Client: The target is a YdhG-like domain-containing protein from Micrococcales.

Target sequence: MSPTKKRTSTRSSEVLSDAEKAAMKETVAERRARAKGAKAEDDVAAVLAAIAKMADDDRALCARLHEVITGAAPDLAPRTWYGMPAYAKDGKVLLAVKNSGKFGMRYTSLEFQDVARLDDGSMWPVSWAVQELTTAGEKQVADLVRRAVG

Starting minibinder: GLRFVKAENPEEFKETLKEMIKEAKENGTLVVHPEKDGRFIIARIKRTENGSIDAILLTDVSKEELKEIIEELKKEGLEKEAKKFEKVLKEAEQ

Predicted structure:
Amino acid sequence: MSPTKKRTSTRSSEVLSDAEKAAMKETVAERRARAKGAKAEDDVAAVLAAIAKMADDDRALCARLHEVITGAAPDLAPRTWYGMPAYAKDGKVLLAVKNSGKFGMRYTSLEFQDVARLDDGSMWPVSWAVQELTTAGEKQVADLVRRAVG
Amino acid sequence: GLRFVKAENPEEFKETLKEMIKEAKENGTLVVHPEKDGRFIIARIKRTENGSIDAILLTDVSKEELKEIIEELKKEGLEKEAKKFEKVLKEAEQ
């Protein structure tokens, strides 16, 4: 269940890193906002706020990913998920963008979830590492998102 | 696109805020988002005809700056937005 922590120091009595604890607090707040009937504009603002708080390189990459994703699949609903930019189909997260700085990773990850229609035989990829977006990379992401939406 | 403007540049901040208010009077949605550090993000959000999102964000807005923004919203006749922002400010002050 827990996201694996590799770059955070954990105290001997804790199971979760500080980054993992923060993500759990984010999901509690996100669920409370949903229960109160958060409007679509509030959800978009939360995603954009999450991107705005990233370090410069992550912010530039994730802002561009946001534009590519929403342009490719305009019916997806942006919202935060564990404090990350995410994009939902029919109320379920289809894709989350895990920026490199959030958990101290070498790359940003596109994390497709259970509802993504990427099925191909008996095994298929659901996560992609992104260090930068070239023009070809943007087309690849747009194609993946359109496939995932089905 | 997405445009991010930090509150640390007072002239750019004020000009951007004026642009955001002008657009909100015509066709915009203004949203305030509280941050854990006691600061705020103000966003003007607009969906394009193809469903993409255009937005301008003022980031790192202090409580004092938010109070000034609320008064400017009232001056400009945006009372519903001002009340929403006041509610967020009051919740953050608790």

All structures and binding effects here are computed estimates, untested by experiment.

Suppose I claim that H33M binds better than the starting design. Do you agree?

Consultant: I disagree; it is predicted to bind far worse. The binder's His33, on strand 2, rests against target Ala46 and Ala49. With methionine, the binder cannot be placed reliably. A flat ring may suit this shallow patch better than a flexible chain.

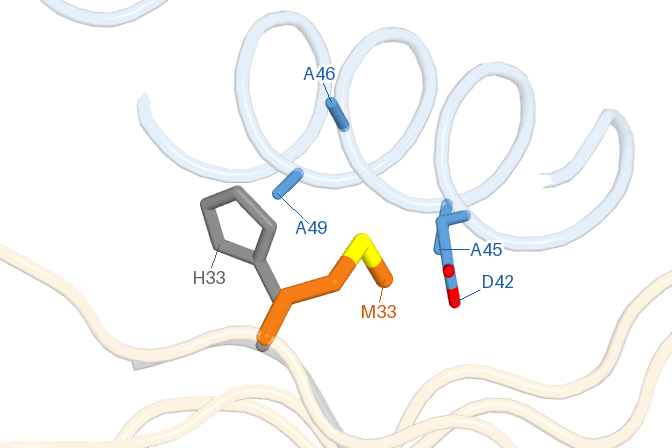
H33M overlaid on the earlier pose, with the old side chain gray, the new one orange, and target Asp42, Ala45, Ala46 and Ala49 blue. Each close-up shows one of several predicted models, with close polar atoms joined by dashes; the discussion ignores those that don't recur across predictions.

Client: Which binds more tightly, V31L or the starting design?

Consultant: The starting design, by prediction. Val31, on binder strand 2, meets target Glu41 and Ala45. The leucine variant has no dependable pose, so I can only infer that the longer side chain crowds the target helix.

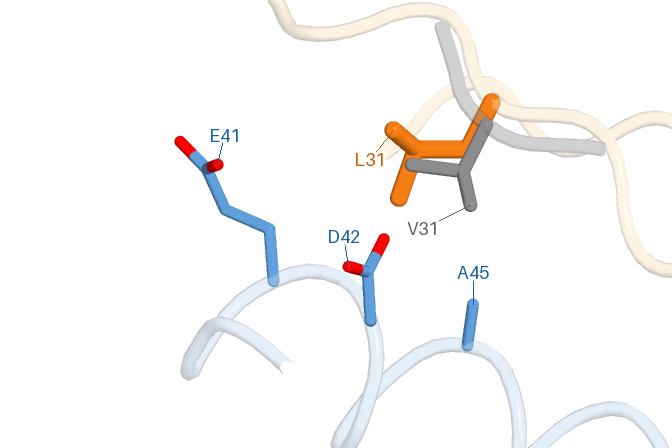
V31L beside target Glu41, Asp42 and Ala45.

Client: Consider I45P. Does it raise, lower or preserve binding?

Consultant: It lowers predicted binding. Ile45, on binder strand 3, covers target Val44 and Ala45, whereas proline only grazes Val44. Proline also lacks a backbone amide hydrogen and may disturb the sheet.

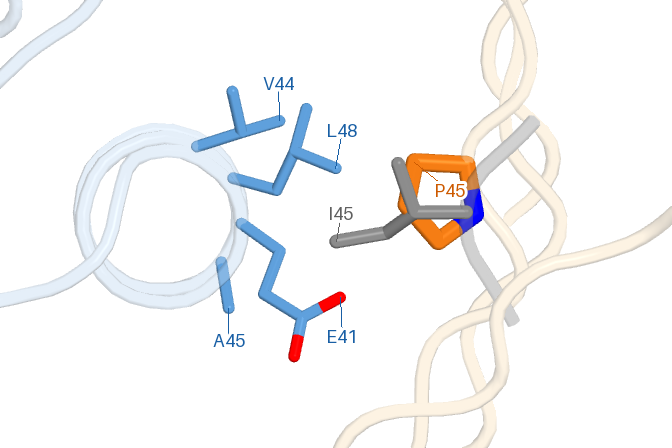
I45P with target Glu41, Val44, Ala45 and Leu48.

Client: What happens to binding with T16V?

Consultant: It is predicted to go up, making this variant the current lead. Neither residue at position 16, in binder helix 1, steadily touches the target, so contacts don't explain the gain. Exchanging a hydroxyl for a methyl might help the binder's own packing.

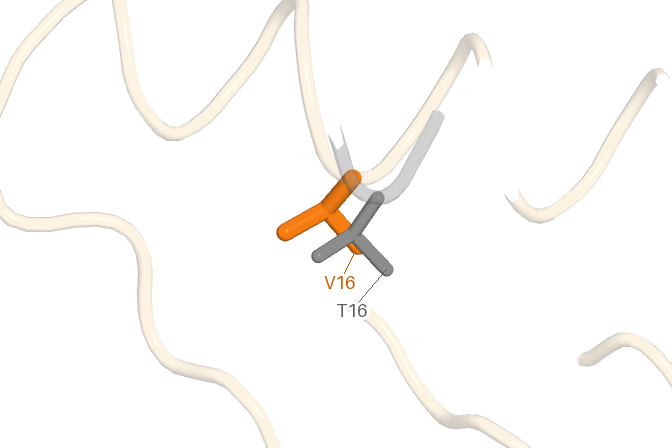
T16V, with no target residue near enough to draw.

Client: I claim F4W binds better than the current lead. Agree or disagree?

Consultant: Disagree; its modelled binding is far worse. Phe4, on binder strand 1, nestles among target Ile51, Ala52, Arg59 and Ala63. Tryptophan keeps the others but loses Arg59, suggesting that its larger ring system fits poorly.

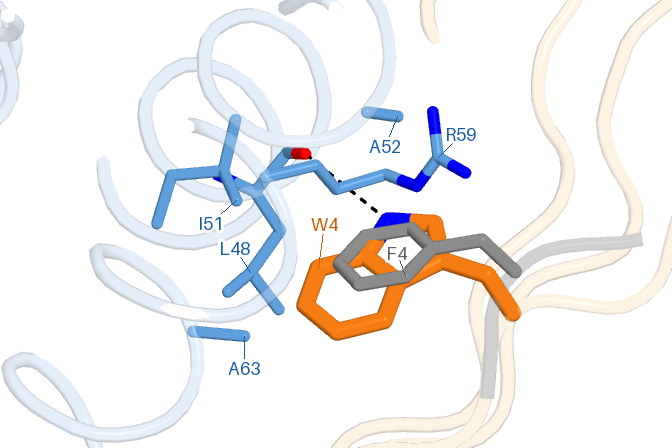
F4W among target Leu48, Ile51, Ala52, Arg59 and Ala63.

Client: Compare F4D/I41W/T59H with the current lead. Which binds more tightly?

Consultant: The lead, by a wide predicted margin. There, binder Phe4 occupies its largely nonpolar patch, Ile41 on strand 3 meets target Ala49, and loop residue Thr59 brushes target Ala52. The variant has no trustworthy pose. Burying aspartate's charge or adding tryptophan's bulk could hurt, but no single replacement can be blamed.

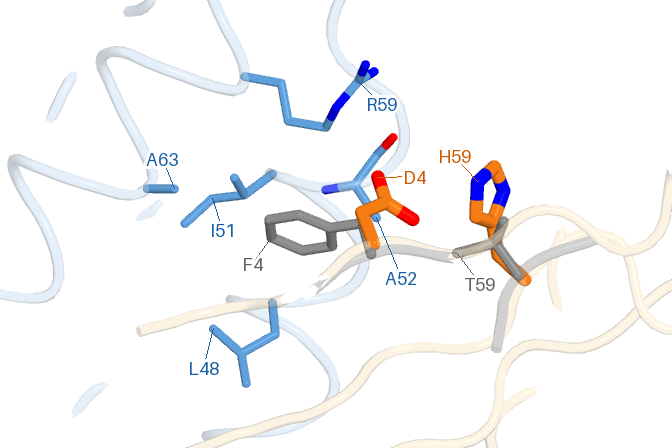
F4D and T59H overlaid on the earlier pose, with target Leu48, Ile51, Ala52, Arg59 and Ala63.

Client: Does L2W raise, lower or preserve binding?

Consultant: It lowers modelled binding. Like Leu2 on binder strand 1, tryptophan contacts target Leu48, Ala63, His66 and Glu67 and hydrogen-bonds to Glu67. Elsewhere, binder His33 gains target Ala45, and binder Ile53 gains a backbone hydrogen bond to Glu67. However, binder Thr29 loses target Glu41, and binder Ile45 moves from target Val44 and Ala45 to Leu48. The bulk seems to shift the whole sheet.

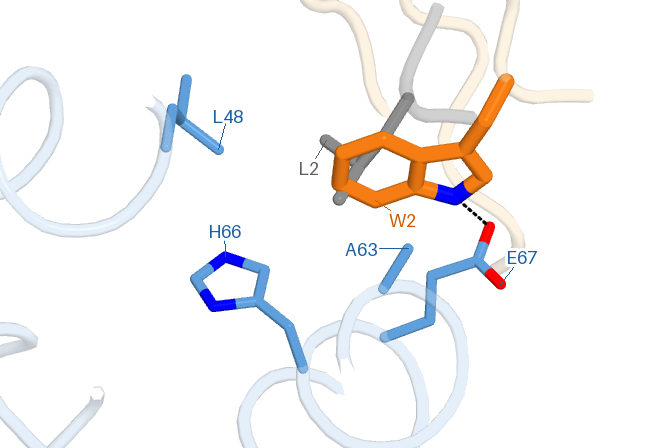
L2W against target Leu48, Ala63, His66 and Glu67.

Client: What does K87E do to binding?

Consultant: Predicted binding stays put, so the lead keeps Lys87. This position in binder helix 3 has no lasting target contact with either residue, which may be why reversing its charge matters little.

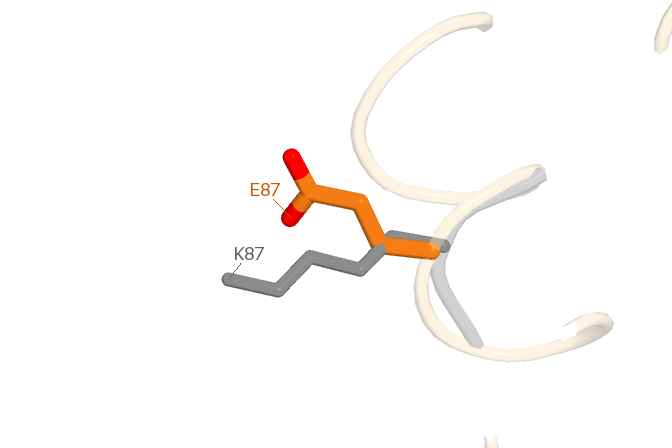
K87E, with no target residue within drawing range.

Client: Would you agree that I53Y binds better than the current lead?

Consultant: No, the predictions are about equal, and the lead stands. Ile53, on binder strand 4, touches target Val44. Tyrosine also reaches target Thr70 and Pro78, while binder Ser52 gains a hydrogen bond to Thr70. A wider footprint need not improve a design.

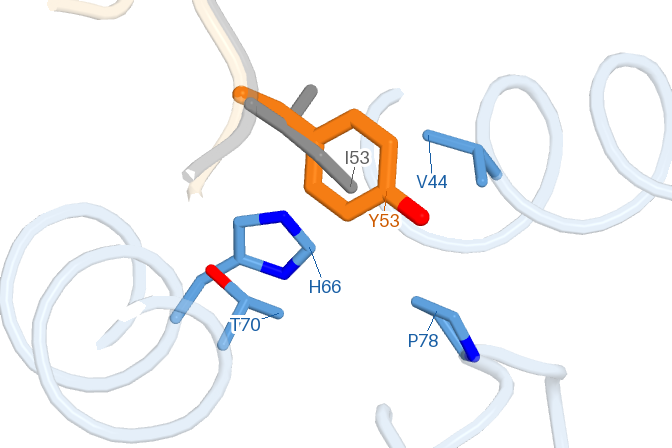
I53Y with target Val44, His66, Thr70 and Pro78, the old binder overlaid on the new pose.

Client: Between G51V and the current lead, which binds more tightly?

Consultant: The lead is expected to. Gly51, on binder strand 4, skims target Thr70 and Pro74. Valine settles against Pro74, but binder Ile53 loses target Val44. Adding a branched side chain may displace this end of the strand.

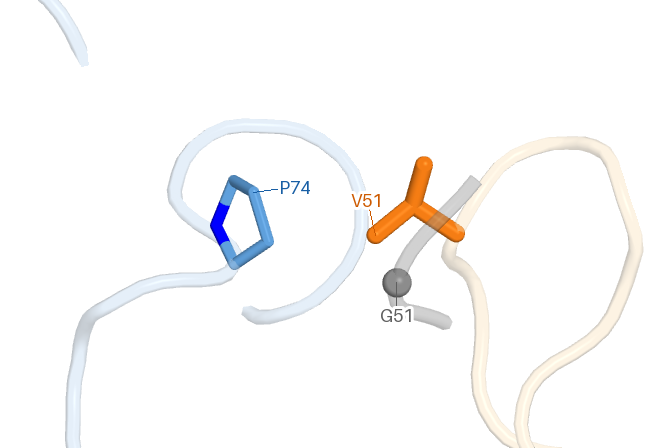
G51V next to target Pro74.

Client: Consider I41V. Is binding raised, lowered or preserved?

Consultant: Raised, in the prediction, and this becomes the current lead. Both residues on binder strand 3 lie against target Ala49, so the contacts offer no explanation. Perhaps the shorter valine lets the sheet sit more comfortably on the helix.

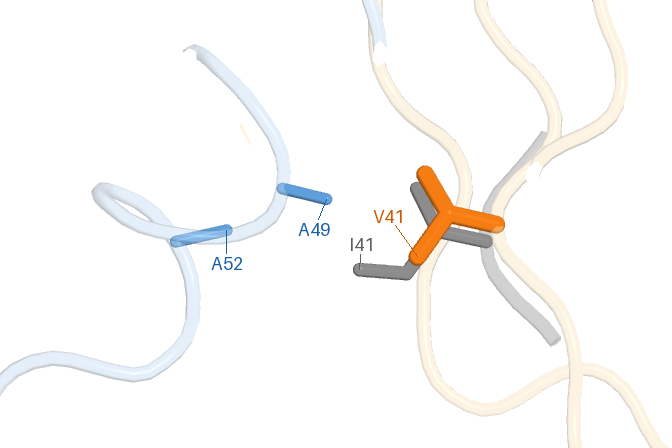
I41V facing target Ala49 and Ala52.

Client: What happens to binding with I45V?

Consultant: It is expected to go down. On the same binder strand, Ile45 reaches target Val44 and Ala45, but valine retains only Val44. Here isoleucine's extra carbon appears useful.

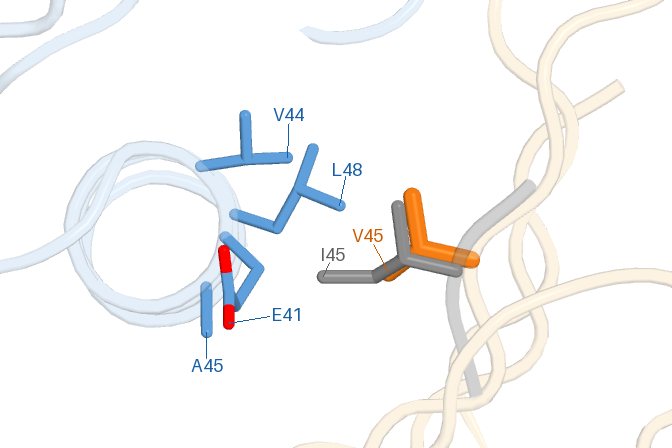
I45V near target Glu41, Val44, Ala45 and Leu48.

Client: My claim is that E35R binds better than the current lead. Agreed?

Consultant: No, it is predicted to bind far worse. Glu35, on binder strand 2, lies against target Lys53 and forms a salt bridge with it. Arginine holds no steady target contact, plausibly because the positive charges repel. A new contact between binder Thr59 and target Ala52 doesn't compensate.

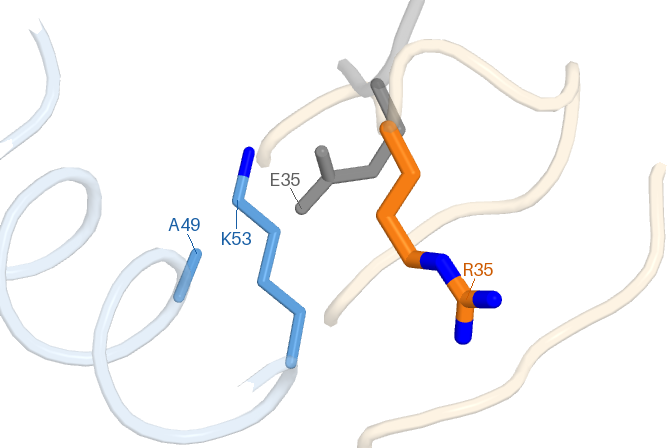
E35R with target Ala49 and Lys53.

Client: Compare P10E/I42L/I53Y with the current lead. Which binds more tightly?

Consultant: The variant is predicted to, so all three replacements carry forward. Binder positions 10, in helix 1, and 42, on strand 3, have no steady target contact before or after. Binder Ile53 already touches target Val44 and Thr70 in this background; tyrosine adds Pro78, and binder Ser52 again hydrogen-bonds to Thr70. Since I53Y alone makes little difference in the earlier lead, the gain can only be assigned to the combination.

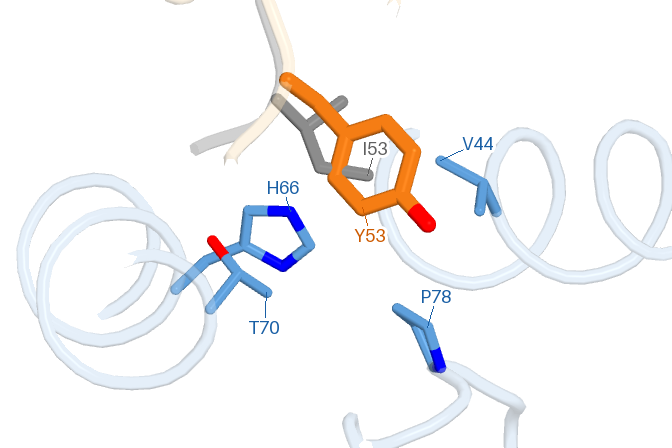
I53Y among target Val44, His66, Thr70 and Pro78.

Client: Does G1R raise, lower or preserve binding?

Consultant: It preserves predicted binding, and the lead is unchanged. Gly1, at the binder's tip, makes a backbone hydrogen bond to target Glu67. Arginine only brushes that residue despite their opposite charges, perhaps because a chain end is mobile.

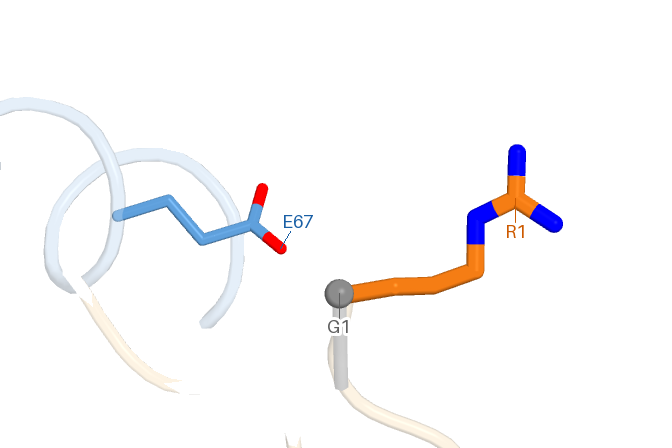
G1R beside target Glu67.

Client: What happens to binding in the L57M variant?

Consultant: Computed binding goes down. Leucine and methionine, on binder strand 4, both contact target Leu48, leaving the drop unexplained. Branched leucine may fit more snugly than flexible methionine.

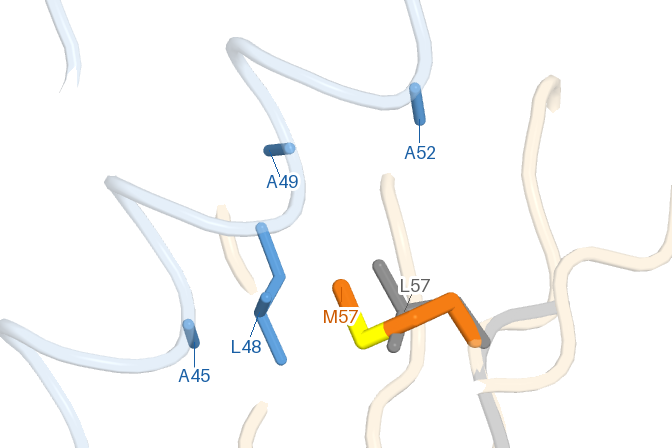
L57M with target Ala45, Leu48, Ala49 and Ala52.

Client: Which design is best overall?

Consultant: The one carrying P10E/T16V/I41V/I42L/I53Y. It is predicted to bind far better than the start, with a confidently modelled interface.

Final sequence: GLRFVKAENEEEFKEVLKEMIKEAKENGTLVVHPEKDGRFVLARIKRTENGSYDAILLTDVSKEELKEIIEELKKEGLEKEAKKFEKVLKEAEQ

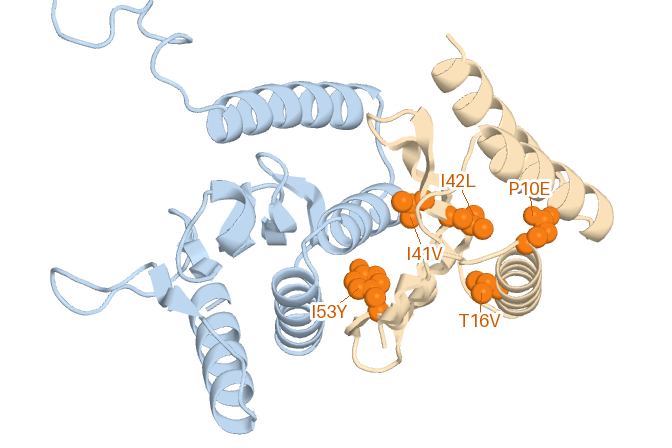
The final complex, with the target pale blue, the binder pale orange and side chains changed from the start as orange spheres.

Client: What does this target want from a binder?

Consultant: The predictions favor a sheet with closely sized side chains laid across the target's helices. At the nonpolar center, binder Leu2 and Leu57 meet target Leu48, and binder Phe4 sits among target Ile51, Ala52, Arg59 and Ala63. Facing the target's alanine-rich stretch, they favor compact valines at binder positions 31 and 41, histidine's ring at 33 and isoleucine's reach at 45.

Among polar contacts, binder Glu35 should stay acidic opposite target Lys53, and the binder's first two residues form backbone hydrogen bonds to target Glu67. The final model also pairs binder Lys84 with target Asp42, and binder Arg47 with the backbone of target Pro74, though no variant probes either. Binder Val16 is favored away from the interface, while Tyr53 appears in an improvement only alongside Glu10 and Leu42.

In the binder, the predictions argue against tryptophan at 2 or 4, leucine at 31, methionine at 33 or 57, arginine at 35, proline or valine at 45, and valine in place of Gly51.